Antibody Fv designs against a Bacillaceae flagellar protein

The target was a flagellar protein from Bacillaceae, possibly a single domain of it.

Target sequence: MENGIEKLKHLPLSLYRPIQKKQNDTSFQTLFQEKLTISKHARARLDERNIVISDEKWNLMEDRLSEAKQKGIQDALFLSNEGAFIISVKNSTLITAMNRKEAASQIFTNINGTILLD

Starting Fv: VH: QVQLVQSGAEVKKPGSSVKVSCKASGGSFRNYAISWVRQAPGQGLEWMGGIIPHWGITNYAQKFQGRVTITADESTSTAYMELSSLRSEDTAVYYCARGRLYKGKLVFGFFHGLDIWGQGTTVTVSS VL: QSALTQPASVSASPGQSITISCTGTSSDVVNLNFVSWYQQHPGKAPKLLIFDVSKRPSGVSHRFSGSKSGNTASLTISGLQAEDEADYYCSSGPNYNNQVFGTGTKVTVL

This is the structural model for those sequences.
């Protein structure tokens, strides 16, 4: 397993942006927008597979997270050219990531939502 | 116009297998999921499983897990369903159908409404 | 058994409106936010009428409308016509891994 320097190369910069505590529209928008976190396991998988998620795709994933919660989705599969991502909608967490080859050999149980990111 | 064209009718003996093909003409499998749905004589519709061909991702109804195999060849825009250990109650019309996956659109499971259906393939299982 | 229950049959005269119900059966079963409706004439493949509760594909008559309330989805056919005589199925998923079709409703135009 490679150490943390490789992680920084493969993650969108928005994941490292600290939340500024501004008393303006940011507080209101945070109330209506879900933030997606990355589990330790998912971080390791992204690094091992050299998967980089663009800021555009990350924003789309977060936008869809809010809709998924409203529509009763608990676990979702997000599909992109870079890979397949399993999202715990309940916990607002990227659980794991896999490349296309791994996704094709996987049997996905307990997934009740799917989103194509590309 | 996209059409789903299925292979012809089959007569099979119990214990054997059948493999039905489903070819998309006038289009490709990109951004689609392909479902297999069967209908026994005088009965309703029963979902068997499906595949997202571009990704090779499959899902099967629990009832058919272990007996059904669904595959696809994106280069020929053809999906396949193989049902093994056939019994007389597997006598049915077998349909393939597609659901579109739009960028950014949330769908339930792997499928988003089945908007185009093949003509159906009759499989008769008799001794 | 199917997790989506429909009445076995519904009948009405031309020009009238009918409503076909589709009811989920248990707490871990069906997400009706994604329900679809299909029409099937004898000997033909099903045709998609409604998806995502209330959306109509291009080419489907505005006489077909969908809604949901609680654990029941509904298909309404207004201005009933002879060609509406067919079997109708709702569909959604009871589990994360399965699509389920409702029990089906035969519509008869009197």
């Amino acid at each position: 397993m490679e150490n943390g320097i490789e992680k920084l190369k493969h993650l969108p910069l928005s994941l490292y942006r600290p939340i500024q505590k501004k008393q303006n529209d940011t507080s209101f928008q945070t109330l209506f927008q879900e933030k997606l976190t990355i589990s330790k396991h998912a971080r390791a998988r992204l690094d091992e597979r050299n998967i980089v998620i663009s800021d555009e795709k990350w924003n789309l994933m977060e936008d869809r997270l809010s809709e998924a919660k409203q529509k009763g989705i608990q676990d979702a599969l997000f599909l992109s050219n870079e890979g397949a991502f399993i999202i715990s909608v309940k916990n607002s967490t990227l659980i794991t990531a896999m490349n296309r080859k791994e996704a094709a050999s996987q049997i996905f149980t307990n997934i009740n939502g799917t989103i194509l990111l590309d | 116009q996209v059409q789903l064209v299925q292979s012809g009718a089959e007569v099979k003996k119990p214990g054997s297998s059948v493999k039905v093909s489903c070819k998309a003409s006038g289009g490709s499998f990109r951004n689609y999921a392909i479902s297999w749905v069967r209908q026994a004589p005088g009965q309703g519709l029963e979902w068997m499983g499906g595949i997202i061909p571009h990704w090779g991702i499959t899902n099967y109804a629990q009832k058919f897990q272990g007996r059904v195999t669904i595959t696809a060849d994106e280069s020929t825009s053809t999906a396949y369903m193989e049902l093994s250990s056939l019994r007389s109650e597997d006598t049915a019309v077998y349909y393939c159908a597609r659901g579109r996956l739009y960028k950014g659109k949330l769908v339930f499971g792997f499928f988003h409404g089945l908007d185009i259906w093949g003509q159906g393939t009759t499989v008769t299982v008799s001794s | 058994q199917s997790a989506l229950t429909q009445p076995a049959s519904v009948s009405a005269s031309p020009g009238q409106s009918i409503t076909i119900s589709c009811t989920g059966t248990s707490s871990d079963v069906v997400n009706l936010n994604f329900v679809s409706w299909y029409q099937q004439h004898p000997g033909k493949a099903p045709k998609l009428l409604i998806f995502d509760v209330s959306k109509r594909p291009s080419g489907v008559s505005h006489r077909f409308s969908g809604s949901k309330s609680g654990n029941t989805a509904s298909l309404t056919i207004s201005g009933l016509q002879a060609e509406d005589e067919a079997d109708y199925y709702c569909s959604s998923g009871p589990n994360y891994n399965n699509q389920v079709f409702g029990t089906g409703t035969k519509v008869t135009v009197l």

The site combined a helical face carrying Arg64, Glu67, Ala68 and Lys71, strand residues including Leu79 and Thr114 to Leu116, helical Arg100, and a loop from Ile107 to Asn112. Binder residues carry H: (heavy) or L: (light), target residues have no prefix, and numbering is sequential along each chain. All structures and binding outcomes were computed, and none was tested by experiment. The starting Fv was the initial running best.

1. With lysine in place of H:Leu101 and tryptophan in place of L:Tyr96, the design ranked far lower than the start. The leucine had rested against Leu116, whereas lysine found no lasting partner. Tryptophan kept the tyrosine's contact with Ile111 but exchanged Asn110 for a hydrogen bond to the Phe108 backbone. The pose shifted, and CDR-H3 lost contacts with Leu117 and Asp118 and a hydrogen bond to Arg64. A charge beside hydrophobic Leu116 may have been costly, though neither mutation was tested alone.

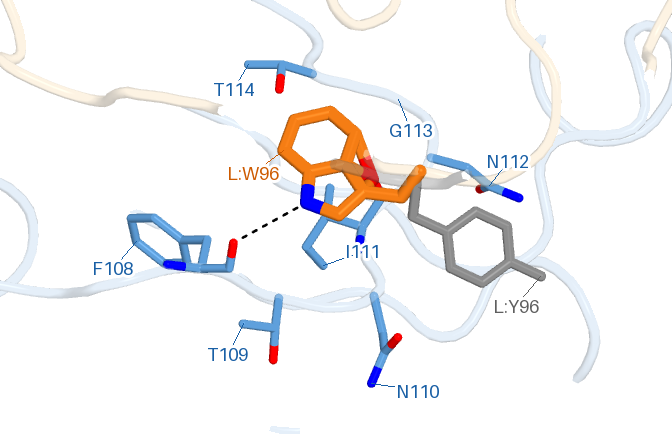
Tryptophan in place of L:Tyr96 near Phe108, Asn110 and Ile111, with the old side chain gray, the new one orange and target residues blue. Here and below, any dashes link polar atoms that lie close in one sampled model; the description keeps to bonds found in a majority of the models.

2. Asparagine in place of H:Trp55 greatly reduced predicted binding. This CDR-H2 tryptophan had lain against Leu79, Arg100 and Leu116, and the variant could not be placed reliably on the target. A small polar amide probably could not cover that largely nonpolar patch.

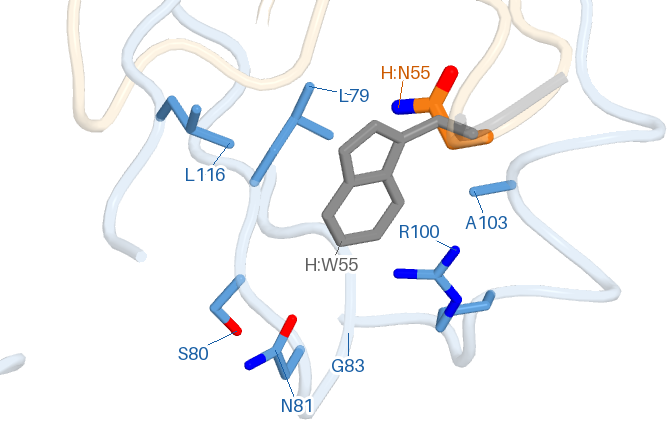
Asparagine in place of H:Trp55, overlaid on the earlier pose near Leu79, Arg100 and Leu116.

3. Glycine in place of H:Leu101, with aspartate in place of L:Asn97, was expected to give a much weaker binder. The original residues had touched Leu116 and Thr109, respectively, and no dependable pose emerged without them. Glycine removes a hydrophobic side chain and loosens a loop, while aspartate adds a charge; either could have been responsible.

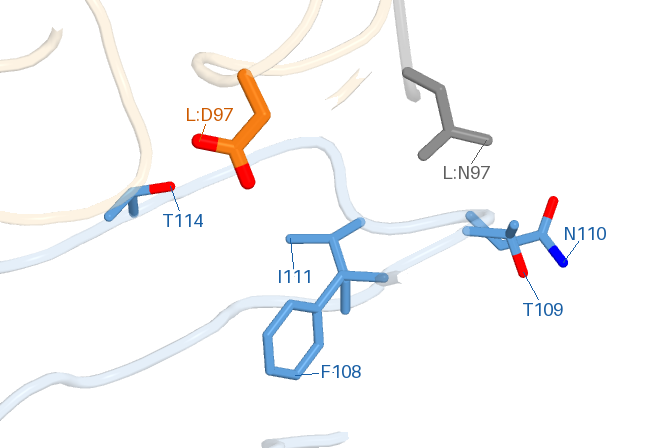
Aspartate in place of L:Asn97, superimposed on the earlier pose beside Phe108, Thr109 and Ile111.

4. Serine in place of H:Ile52 and asparagine in place of H:Tyr102 were predicted to destabilize the complex severely. The isoleucine had only grazed Leu79, and the tyrosine Leu116, yet the binding mode became uncertain. Such faint contacts did not explain the loss; one or both residues may have supported the binder's own loops.

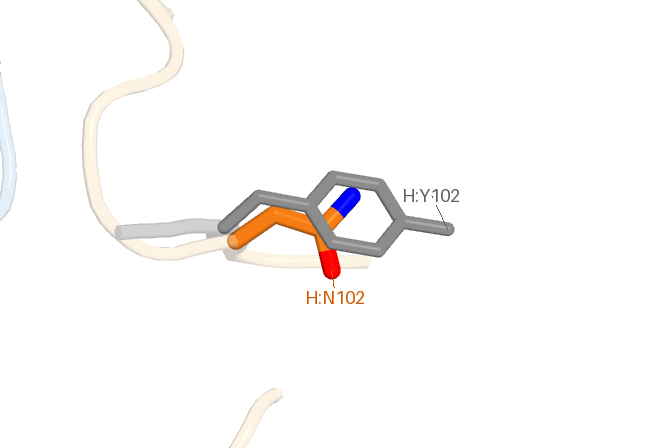
Asparagine in place of H:Tyr102, with no target residue near enough to draw.

5. Threonine in place of H:Trp55 ranked far below the starting Fv. No reliable arrangement replaced the tryptophan's packing against Leu79, Arg100 and Leu116. Together with design 2, this suggested that small polar side chains suited the patch poorly.

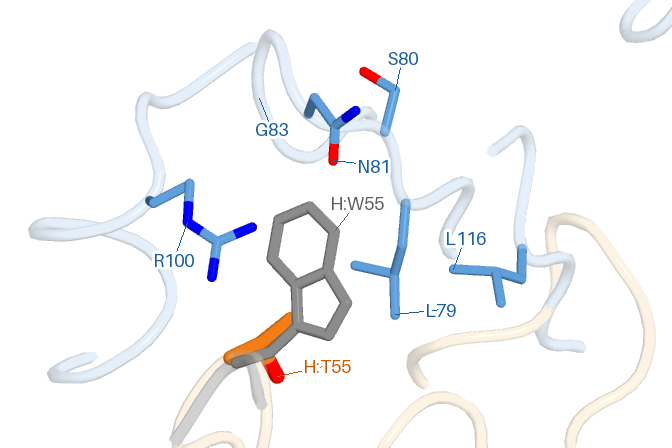
Threonine in place of H:Trp55, laid over the earlier pose near Leu79, Arg100 and Leu116.

6. With phenylalanine in place of H:Lys105 and aspartate in place of L:Asn33, the modelled interface deteriorated sharply. H:Lys105 had only skimmed Thr114, Ile115 and Leu116, while L:Asn33 had leaned on Lys71 and hydrogen-bonded to its backbone. Aspartate cannot donate a side-chain hydrogen bond as asparagine can, but the variant had no trustworthy pose and the cause remained open.

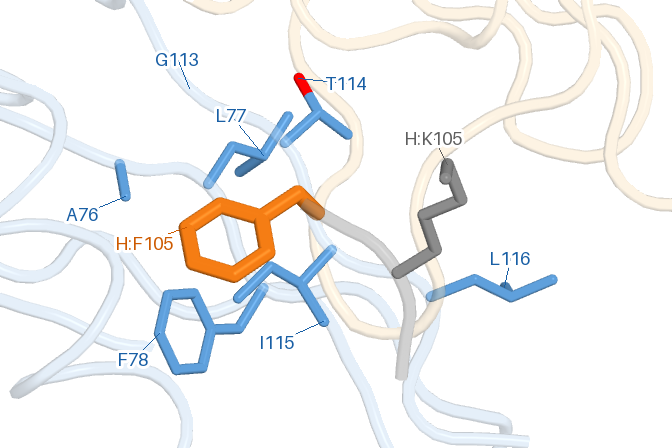
Phenylalanine in place of H:Lys105, overlaid on the earlier pose beside Leu77 and Thr114 to Leu116.

7. Isoleucine in place of H:Leu106 improved predicted binding, and this design became the running best. Both isomers nestled against Glu67, Ala68, Ile73 and Ile115, so no new partner explained the gain. Branching closer to the backbone may have fitted better between helix and strand, or favored the extended shape in which CDR-H3 paired with the target's backbone.

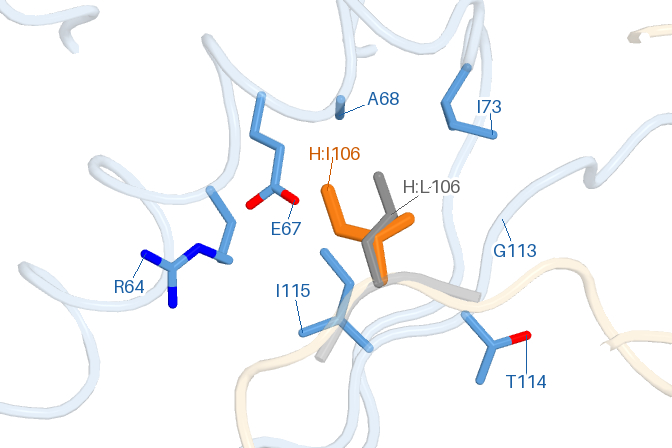
Isoleucine in place of H:Leu106, among Glu67, Ala68, Ile73 and Ile115.

8. Alanine in place of H:Lys105 was expected to make a much weaker binder than design 7. The lysine had made only glancing contact with Thr114 to Leu116, yet shortening it was enough to leave the pose unresolved. The contacts did not account for this; an effect on loop shape or charge was possible.

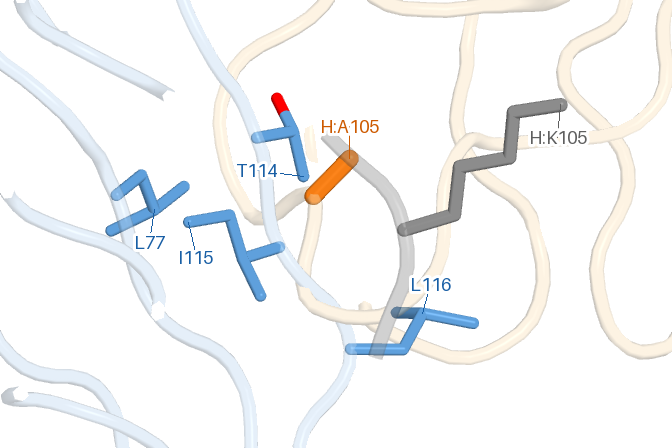
Alanine in place of H:Lys105, superimposed on the earlier pose near Leu77 and Thr114 to Leu116.

9. Methionine in place of both L:Phe34 and L:Asn97 ranked lower than the running best. The phenylalanine had covered Lys71 and Ile73, and the asparagine had brushed Phe108 and Thr109. Neither methionine held a steady contact. Losing the flat ring against those aliphatic side chains was a plausible cause, although it was not isolated.

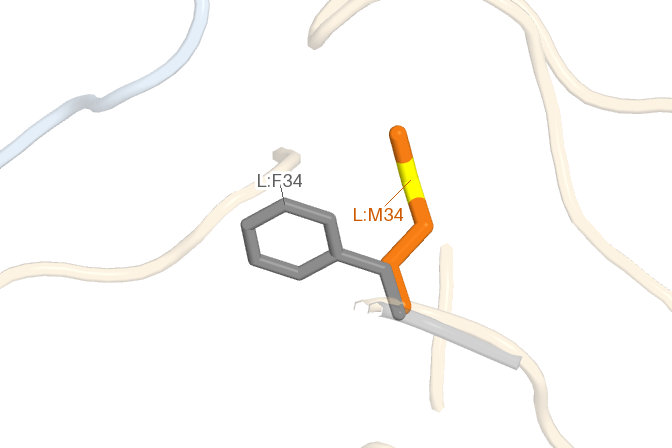
Methionine in place of L:Phe34, with the old binder laid onto the new pose and no target residue close enough to draw.

10. Isoleucine in place of H:His54 and valine in place of H:Leu101 reduced predicted binding. The hydrogen bond from the backbone of H:54 to Arg100 survived, valine still reached Leu116, and H:Trp55 gained contact with Ala103. These contacts left the decline unexplained, and design 7 remained the running best.

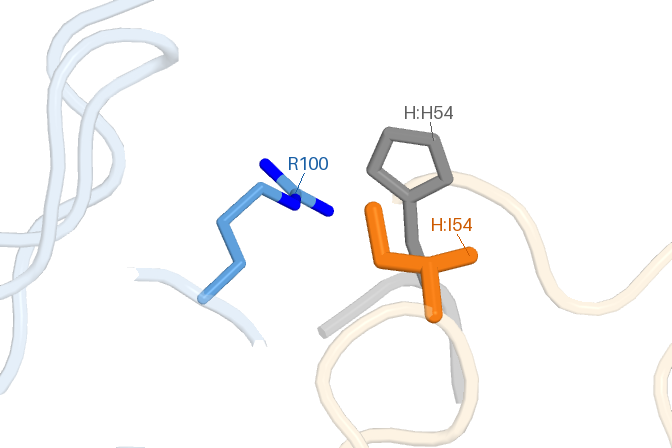
Isoleucine in place of H:His54, beside Arg100.

11. With phenylalanine in place of H:Trp55 and serine in place of H:Phe108, the modelled interface improved, and both were carried forward. In design 7 the tryptophan had engaged Leu79 and Arg100; the smaller ring also reached Ser80 and Leu116. Serine gave up packing against Ile73 and Asn112 and merely brushed Asn112 and Gly113, while H:Lys103 picked up Leu60. Phenylalanine probably preserved the nonpolar surface that asparagine and threonine had lacked at H:55, though the gain belonged to the pair.

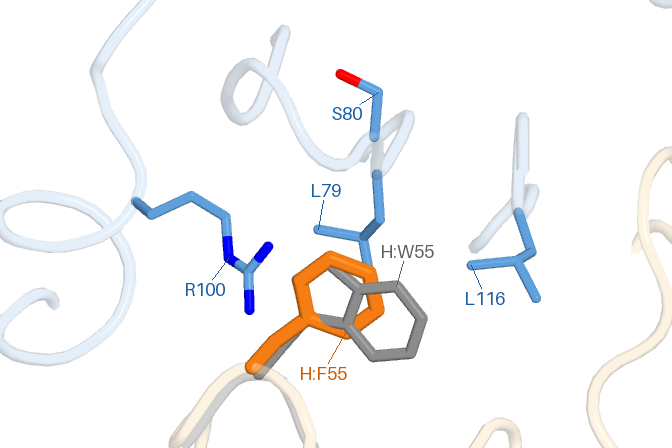
Phenylalanine in place of H:Trp55, with Leu79, Ser80, Arg100 and Leu116.

12. Phenylalanine in place of H:Tyr102 and lysine in place of L:Asn33 were predicted to destabilize the complex relative to design 11. Either ring only grazed Leu116. The new lysine still lay against Lys71, but hydrogen-bonded to the backbone of Gln70 instead. L:Asn31 also lost its bond to the Lys71 backbone, and H:Lys103 left Leu60, although H:Leu101 regained Leu116. The longer, positive side chain may have disturbed the network around Lys71.

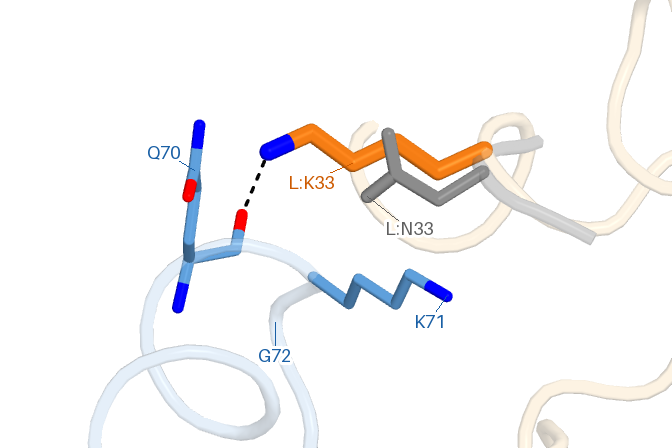
Lysine in place of L:Asn33, next to Gln70, Lys71 and Gly72.

13. Alanine in place of H:Thr58, with threonine in place of L:Pro94, ranked higher and became the running best. Alanine lightly touched Gln106 and Ile107, where its predecessor had no steady contact, and L:Thr94 skimmed Ile111 as well as Asn112. H:Ser108 and L:Asn95 gained hydrogen bonds to Asn112, and H:Leu101 returned to Leu116. Meanwhile H:Asn59 lost its bond to the Phe108 backbone, and L:Tyr96 left Leu77 and Phe108. The benefit therefore seemed indirect, perhaps from loops resettling around Asn112.

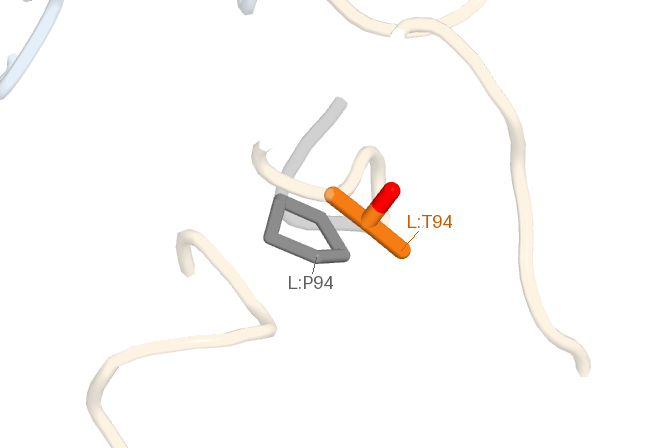
Threonine in place of L:Pro94, with no target residue within drawing distance.

14. Histidine in place of H:Arg30 and aspartate in place of H:His112 were expected to give a stronger binder than design 13, and both were kept. Neither position held a steady target contact before or after, but L:Asp52 formed a salt bridge with Lys71. Making the binder less positive may have favored that pairing, although the link was indirect.

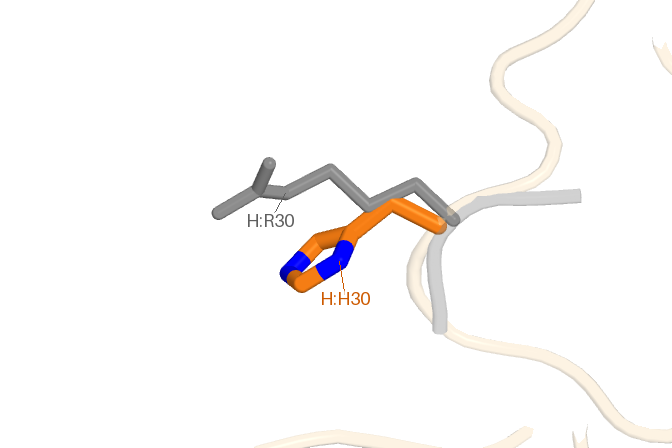
Histidine in place of H:Arg30, with no target residue near enough to show.

Design 14 was the overall best, ranking far higher than the start with a confidently modelled interface. It carried H:His30, H:Phe55, H:Ala58, H:Ile106, H:Ser108, H:Asp112 and L:Thr94.

Final Fv: VH: QVQLVQSGAEVKKPGSSVKVSCKASGGSFHNYAISWVRQAPGQGLEWMGGIIPHFGIANYAQKFQGRVTITADESTSTAYMELSSLRSEDTAVYYCARGRLYKGKIVSGFFDGLDIWGQGTTVTVSS VL: QSALTQPASVSASPGQSITISCTGTSSDVVNLNFVSWYQQHPGKAPKLLIFDVSKRPSGVSHRFSGSKSGNTASLTISGLQAEDEADYYCSSGTNYNNQVFGTGTKVTVL

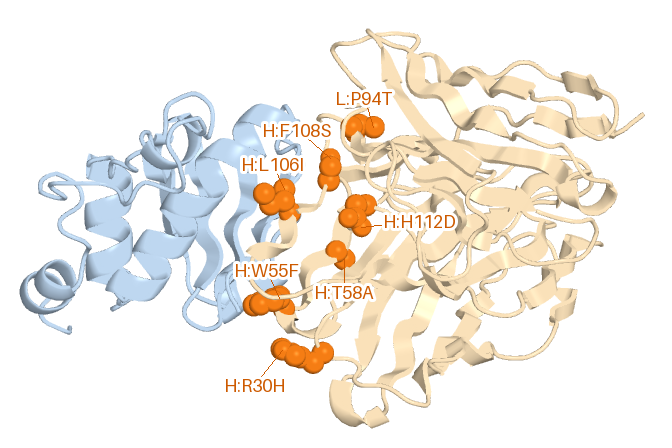
The final complex, with the target pale blue, the binder pale orange and side chains that differ from the start as orange spheres.

For this target, the predictions favored a CDR-H3 that paired its backbone with Thr114 and Leu116 through H:Gly104, H:Lys105 and H:Val107. Around that pairing, H:Leu101 met Leu116, H:Lys103 lay along Leu60, Leu117 and Asp118, and isoleucine was preferred to leucine at H:106, against Glu67, Ala68 and Ile115. The Leu79 patch favored an aromatic ring at H:55, with hydrophobic H:Ile57 alongside. Lys71 was best accommodated by the amides of L:Asn31 and L:Asn33, the ring of L:Phe34 and the carboxylate of L:Asp52. Small polar residues, H:Ser108, L:Asn95 and L:Asn97, hydrogen-bonded to the loop from Phe108 to Asn112.

The predictions most clearly disfavored small polar residues at H:55 and alanine at H:105. Replacements of H:Leu101, L:Asn33, L:Phe34 and L:Asn97 also ranked lower, but only in paired mutations, so those cautions were less certain.